# Mutating a minibinder against a TetR family regulator

An arginine stands at one edge of the binding site on this bacterial TetR family transcriptional regulator, a positive charge beside a largely helical surface of valines, leucines and acidic side chains. A 67-residue minibinder lies against this surface, mainly through its first two helices.

Target sequence: MRTHGWSGAAPASDEEAIARILDAAGKTIDARGADFSIADVARTLGVTRQTVYRYFPSTDALLVAAAVHSVSGFLDRLAAHLQGITDPAEAVAEGVATALEWLPKDKRLGLLIEPGRPNPHTESVTGDVALDFAHSMVRRFDVDWAAFGYSDADLDELAEHLLRVIQSFVIDPGRPPRRGEELRAYLRRWVGAAIRPIKQPSAEPTINNRRPSRQSNNRQR

Starting binder sequence: GDEEQEAAGRVLRMFIKNTDEDDLEFVLALYILFNKEAREGQVRALEQHEDRFGRDRINRLKAVFDR

Computed backbone of the complex, before any changes:
Amino acid sequence: MRTHGWSGAAPASDEEAIARILDAAGKTIDARGADFSIADVARTLGVTRQTVYRYFPSTDALLVAAAVHSVSGFLDRLAAHLQGITDPAEAVAEGVATALEWLPKDKRLGLLIEPGRPNPHTESVTGDVALDFAHSMVRRFDVDWAAFGYSDADLDELAEHLLRVIQSFVIDPGRPPRRGEELRAYLRRWVGAAIRPIKQPSAEPTINNRRPSRQSNNRQR
Amino acid sequence: GDEEQEAAGRVLRMFIKNTDEDDLEFVLALYILFNKEAREGQVRALEQHEDRFGRDRINRLKAVFDR
């Protein structure tokens, strides 16, 4: 019976079983959206609900894990799409536009980052999750941020800004809504154009005075 | 309870095993943010991988439970 389940090939470990359950859950979410259930996942795998419950004690636990499981694939697709765009303003415009176009179609990830969605566990952590996603997204841009003068703290601030832009468009895409190249042109003009070098990376500490004083710091010693 | 702690720990180990290194800390942090109540099971899973992660990464991931 169990070898007939799992498409005739039982998993060799708990990790393999979990990975297969999460793959099946993702496909079920894509097909059924909010109506998916552990029973649907069990049916897809040819196992009992109790077998799925062994690894996921609730539908919410499975939903969260499936959404998190899809994140790497999304970020890989985004990074591949942005490959070769090395100008910060262009990368931001394309990255934000791509996120706005892809996230509404991704039923799995929508559960993690959609603001205001009624869901007991996502409501309580939506801001933190969305911010962590934005942090990862900006680091996947094909931009040499260090050469542009940005530290990790600067990238965290940029990520928060871009998240605010994304969330605003998610709530209200505009009147009229902008799509495609029109959206990208808007983002280049109003978001990308504001991204400026923060510091000259090659500037030496000012020797405008190797002179005296202050240099404050000398207290070290 | 214990069953929820063990379930979350097993899921976290699956992510440790199957997530690209470039995404690993981020994916683990996301899972932790959604499963803060299963702290004990997930911390056990992280501590089992100290030789791979190093203490600094484990400490950053444990701090996520407090966000």

All structures and changes in binding described here are computed predictions, not laboratory measurements. Each step mutates the working design, the best variant so far, and its mutations are carried forward only if predicted binding improves.

## Step 1: A7→Q

Binder A7, in helix 1, lightly brushes target Y55 and P57. With glutamine there, the design is a far poorer predicted binder. No reliable bound arrangement emerges, so contacts cannot explain the loss.

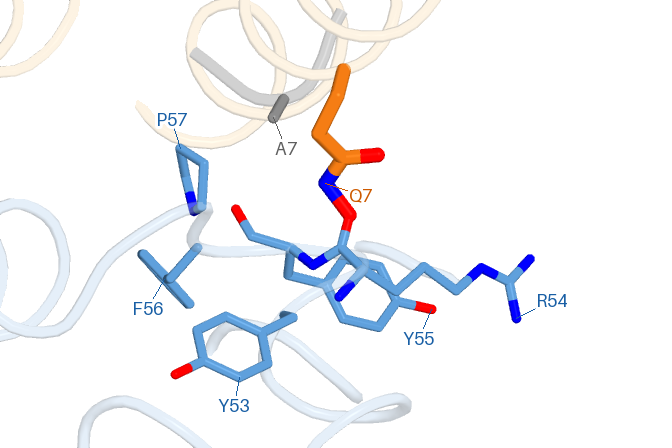
A7→Q near target Y55 and P57, with the old side chain gray, the new one orange and target residues blue. In every panel, a dashed line is a polar contact in that particular model; the text counts only contacts that most of the models share.

## Step 2: Y31→I

In helix 2, binder Y31 rests against target A65. Changing it to isoleucine is expected to reduce affinity sharply. The binder's placement becomes uncertain, but a short, branched side chain may be unable to cover the surface that the ring reaches.

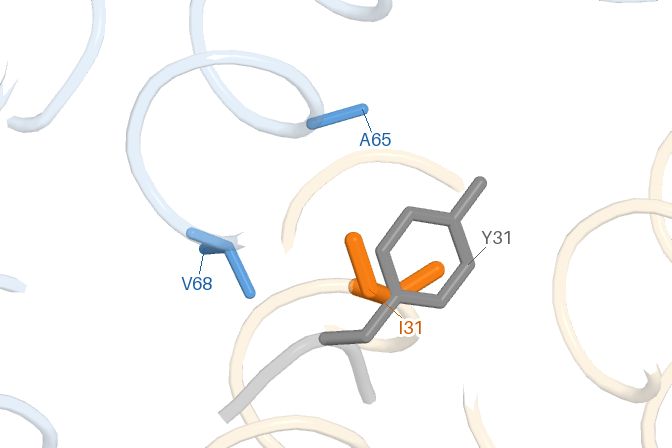
Y31→I beside target A65 and V68.

## Step 3: R10→E

Binder R10, in helix 1, lies against target D14, and glutamate reverses its charge. The variant is expected to be a much weaker binder. E10 still meets the aspartate, so repulsion is the likely cause. A new salt bridge from binder K17 to target E15 does not compensate.

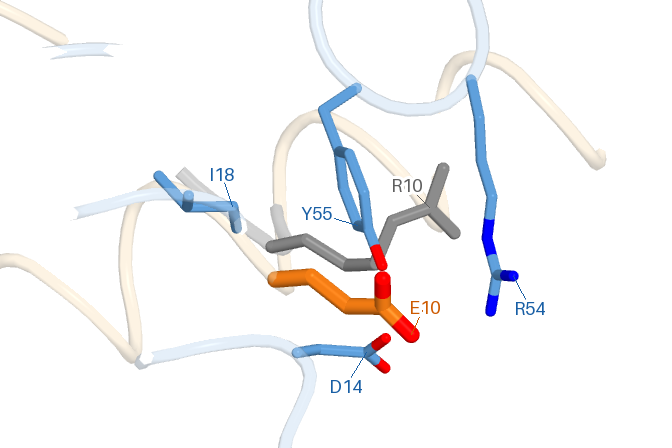
R10→E with target D14, R54 and Y55.

## Step 4: D22→R and L33→H

Both mutations fall in binder helix 2, where D22 has no lasting target contact and L33 touches target D128. The pair gives a better predicted binder and becomes the working design.

H33 now lies against target V129, while R22 sits near the like charge of target R140. Binder F15 gains contact with target L22 and binder R67 with target D128, although binder F34 loses target V125 and V129. Histidine may suit this partly acidic patch better than leucine, but neither mutation can be credited separately.

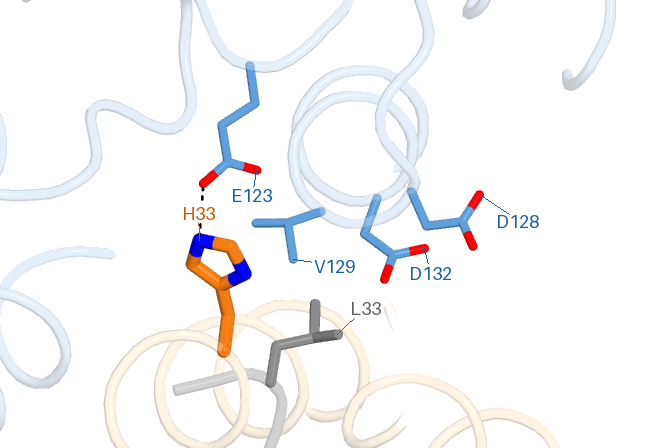
L33→H among target D128, V129 and D132.

## Step 5: M14→N

Binder M14 stretches from helix 1 across target E15, I18 and A19. Asparagine in its place is expected to reduce affinity. It hydrogen-bonds to the target's E15 backbone and keeps I18 but no longer reaches A19. The polar bond probably does not repay the lost nonpolar coverage.

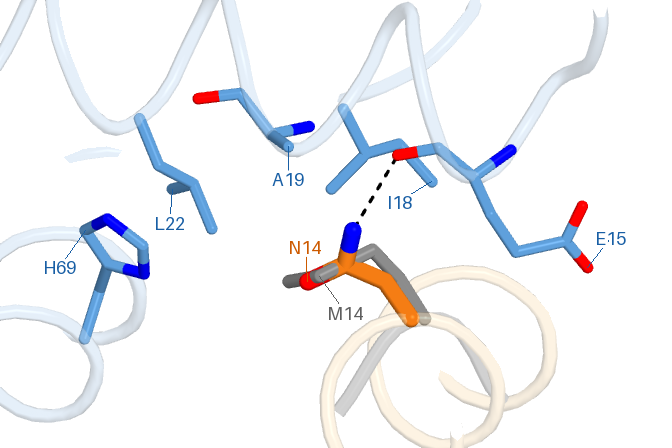
M14→N facing target E15, I18 and A19.

## Step 6: R22→Y and F34→V

At opposite ends of binder helix 2, R22 is near target R140 and F34 nestles against target V64 and L112. The double mutant is a far poorer predicted binder. Y22 only grazes target S136 and R140, and V34 keeps target V64 but loses L112. Valine plausibly leaves a hydrophobic space underfilled, though removing the arginine may also matter.

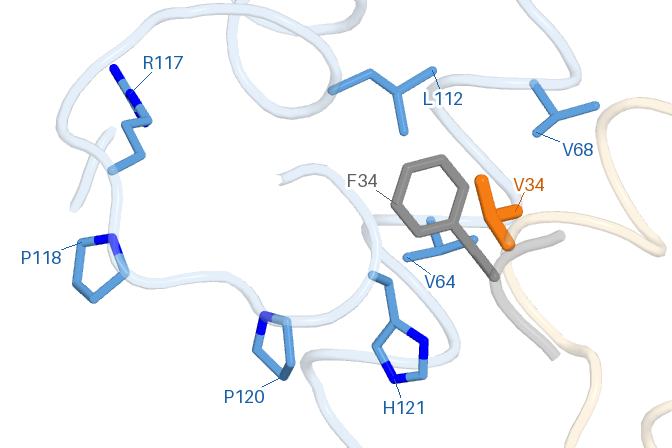
F34→V with target V64, V68 and L112.

## Step 7: L30→K

Binder L30, midway along helix 2, sits on target V68 and V129. Lysine here is expected to make a much weaker binder. It forms a salt bridge with target D132 and a hydrogen bond to the target's D128 backbone, but leaves target V68, as does binder Y31. The charged tip appears to find polar partners at the expense of hydrophobic packing.

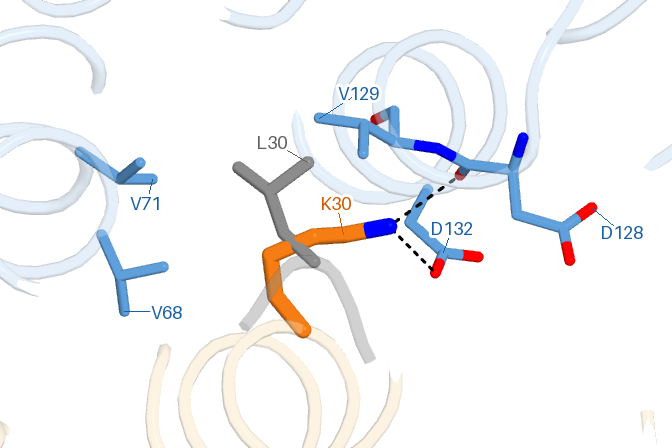
L30→K among target V68, D128, V129 and D132.

## Step 8: E4→L and R10→K

In binder helix 1, E4 skims target P57, while R10 touches target D14 and hydrogen-bonds to the backbone of target R54. Predicted binding is about the same after these mutations, and neither is kept. L4 remains peripheral, and K10 contacts target Y55 and forms a salt bridge with target D14. Alongside step 3, this suggests that positive charge matters more than arginine's particular shape.

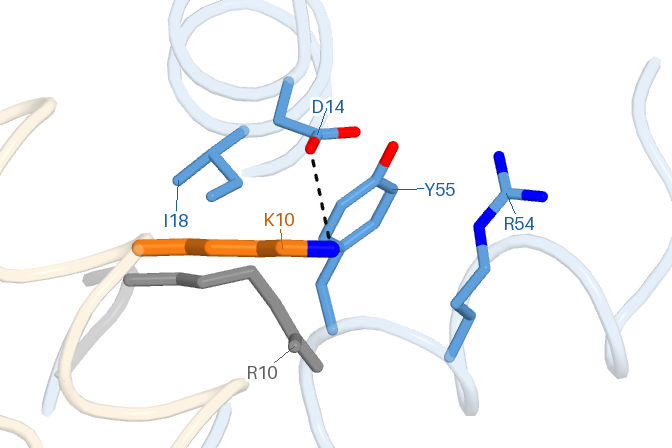
R10→K beside target D14, R54 and Y55.

## Step 9: M14→E

Glutamate replaces the binder methionine that covers target E15, I18 and A19. The result is a poorer predicted binder. The new side chain reaches the same residues, so the likely problem is chemistry: it brings a carboxylate to nonpolar groups and an acidic neighbor.

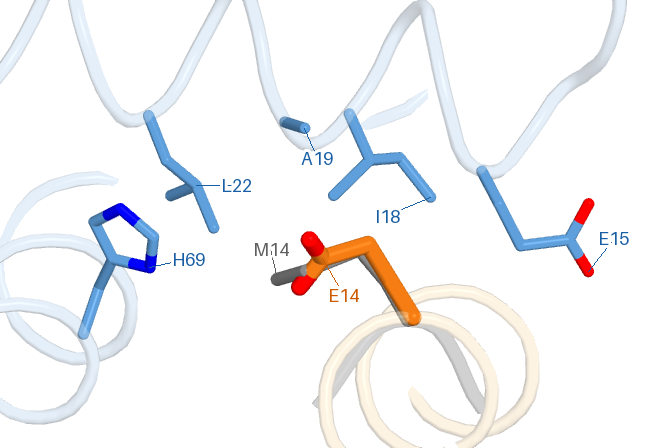
M14→E against target E15, I18 and A19.

## Step 10: V64→E

The binder's own V64, in helix 4, makes no consistent contact with the target. Glutamate leaves expected affinity essentially unchanged and is not retained. It just reaches target V129, while binder L30 trades that valine for target L112. The position seems too peripheral to matter much.

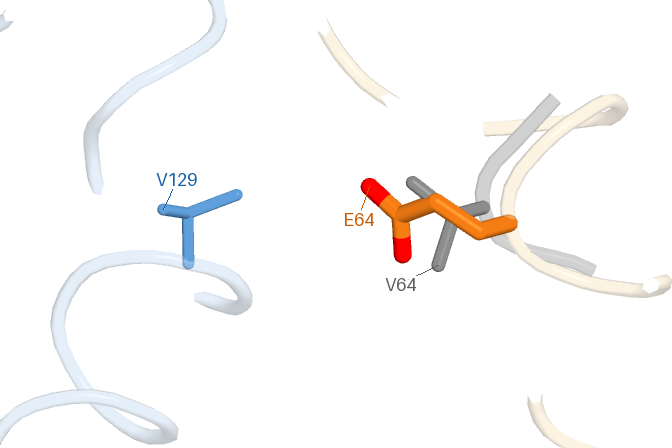
Binder V64→E near target V129.

## Step 11: D20→P

Binder D20 lies in the loop before helix 2, without a regular partner on the target. Proline is expected to enhance affinity, and it joins the working design.

P20 itself only brushes target S72. Further along, however, binder F26 gains contact with target L75 and S136, and binder L30 with target L112, while binder F15 loses target L22. Proline restricts backbone motion and may help seat helix 2. Removing a negative charge near an acidic surface could also contribute.

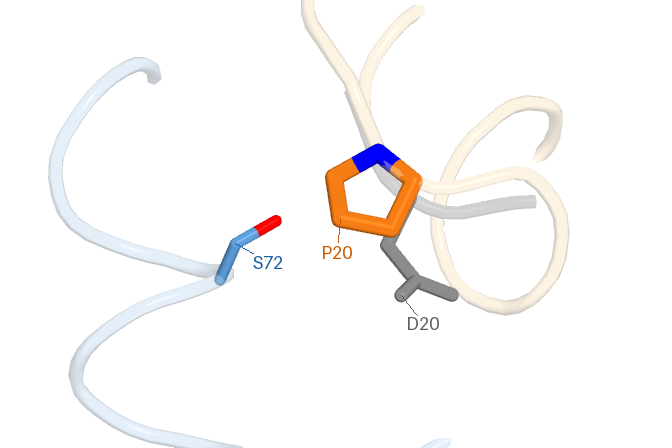
D20→P near target S72.

## Step 12: R10→W and R13→Y

In binder helix 1, R10 engages target D14 and the R54 backbone, and R13 forms a salt bridge with target E15. With aromatics at both positions, the design is expected to be a much weaker binder. W10 and Y13 still touch the respective acids, but the hydrogen bond and salt bridge are gone. Lost charge complementarity is the probable cause, with each mutation's share unknown.

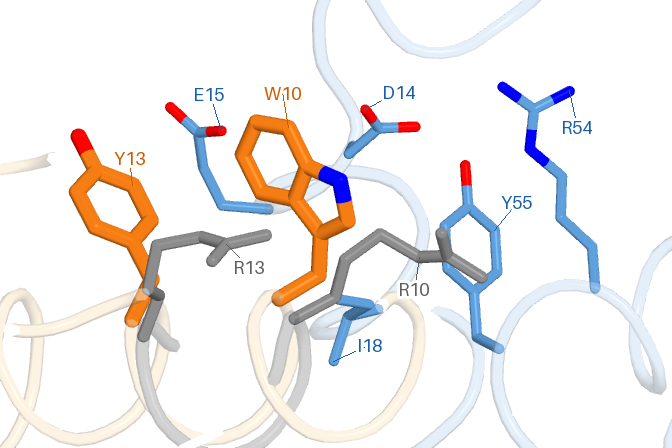
R10→W and R13→Y with target D14, E15 and R54.

## Step 13: D23→M

Binder D23, early in helix 2, hydrogen-bonds to target S72 and forms a salt bridge with target R140, close to the like charge of target D76. Methionine is expected to reduce affinity greatly. It lies against target S72, L75 and R140 without either polar bond. Those bonds apparently outweigh any repulsion the aspartate suffers.

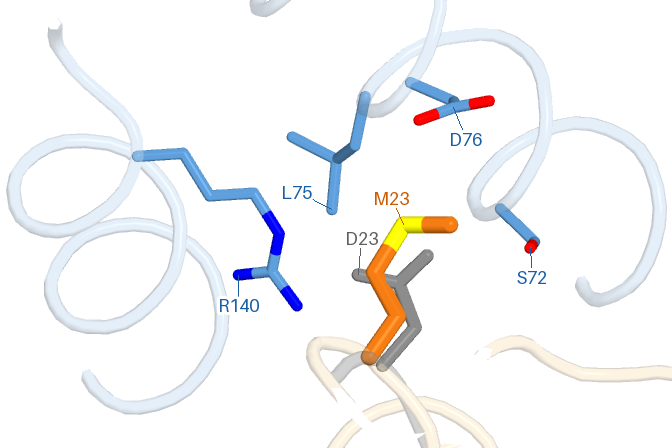
D23→M among target S72, L75, D76 and R140.

## Step 14: A7→Q

The mutation from step 1 returns in a binder carrying R22, H33 and P20, where A7 rests on target P57. This time predicted binding hardly changes, and alanine stays. Q7 hydrogen-bonds to the backbones of target Y53 and R54 and lies along target R54, Y55 and P57, to no net benefit. Perhaps a better-seated binder can accommodate a side chain that the starting design cannot.

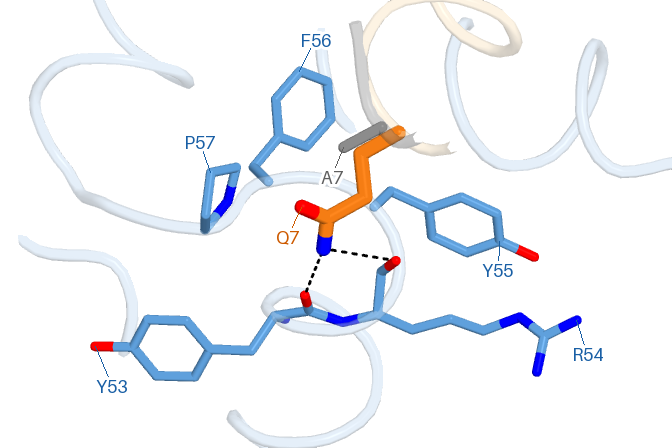
A7→Q alongside target Y53, R54, Y55 and P57.

## Step 15: D23→Q and L30→M

Binder D23 bonds to target S72 and R140, while binder L30 contacts target V68, L112 and V129. Mutating both yields a far poorer predicted binder. Q23 hydrogen-bonds to target D76 and R140 but cannot form a salt bridge, and M30 exchanges target L112 for V71. As in step 13, the missing carboxylate may be responsible, although M30 could add to the loss.

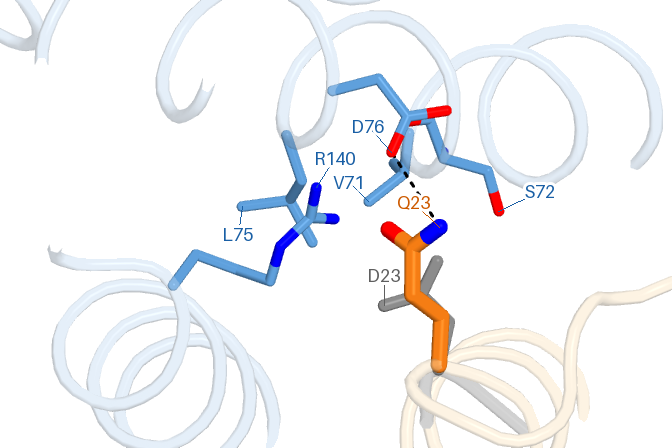
D23→Q with target S72, D76 and R140.

## Step 16: T19→I and F26→H

Binder T19, in the loop, grazes target S72, and binder F26, in helix 2, spreads over target V71, L75, D132, F133 and S136. This variant is expected to be a weaker binder. I19 makes only glancing contact with target H69 and S72, and H26 retains just target S136. A polar ring probably suits this largely nonpolar patch less well, but its effect is not isolated.

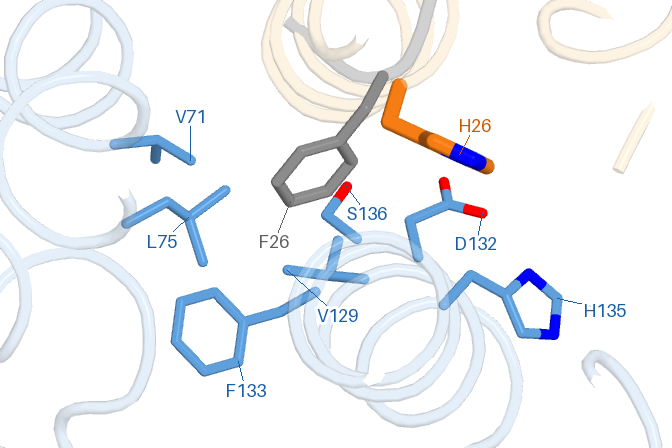
F26→H among target V71, L75, D132, F133 and S136.

## Step 17: F26→V and Y31→F

Valine shortens binder F26 within that same broad patch, and phenylalanine removes the hydroxyl of binder Y31, which touches target A65 and V68. Expected affinity stays about level, so the working design stands.

V26 keeps target D132 and S136, and F31 keeps target A65. Binder L30 shifts from target L112 to V71, while binder F15 and F34 gain target L22 and V129, respectively. Such repacking may offset the smaller side chain, or the two mutations may offset each other.

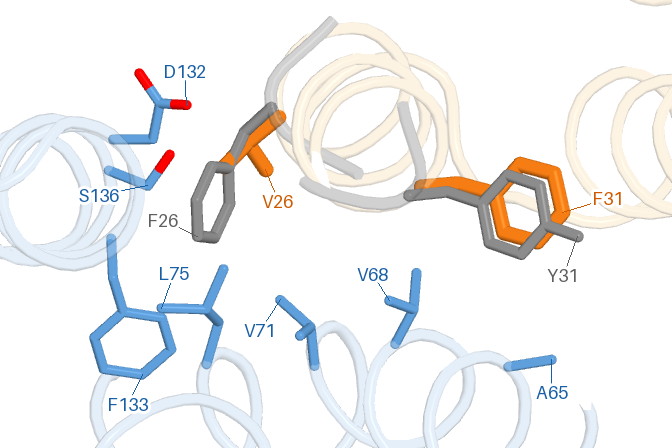
F26→V and Y31→F with target A65, V68, D132 and S136.

## The final design

The best design is that of step 11, which carries D20→P, D22→R and L33→H. It is a far better predicted binder than the start, and its interface is modelled with confidence. In this complex, binder R22 forms a salt bridge with target D76, which may offset its closeness to target R140.

Final binder sequence: GDEEQEAAGRVLRMFIKNTPERDLEFVLALYIHFNKEAREGQVRALEQHEDRFGRDRINRLKAVFDR

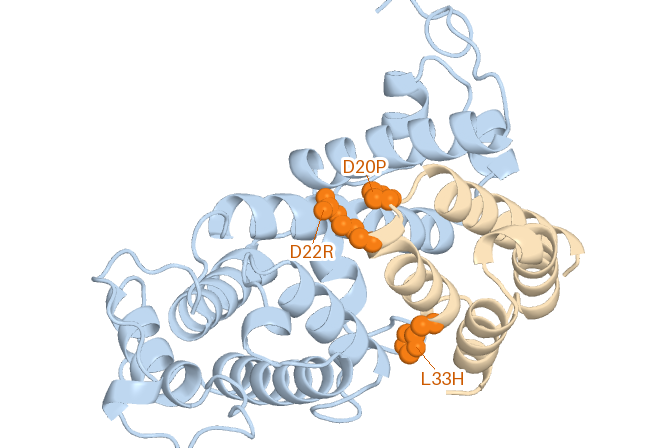
The final complex, with the target pale blue, the binder pale orange and side chains that differ from the start as orange spheres.

## What this target wants from a binder

The predictions favor a hydrophobic face on binder helix 2. Leucine at 30 covers target V68, L112 and V129, an aromatic ring at 31 covers target A65, and phenylalanine at 34 appears useful for reaching target L112. Binder position 26 seems to prefer a nonpolar side chain, with some freedom in size, though the evidence at 26 and 34 comes from paired mutations. On binder helix 1, methionine at 14 is favored over asparagine or glutamate.

Around this core, the predictions favor complementary charges: aspartate at binder position 23 for target R140 and S72, arginine or lysine at 10 for target D14, and probably arginine at 13 for target E15. They also favor proline at 20 in the binder loop, and binder R22 and H33 as a pair.

The predicted liabilities in the binder are an acid at 10, lysine at 30, isoleucine at 31 and loss of the carboxylate at 23. Alanine is the safer choice at 7, where glutamine is at best neutral. In these models, a new hydrogen bond or salt bridge does not make up for displaced hydrophobic packing.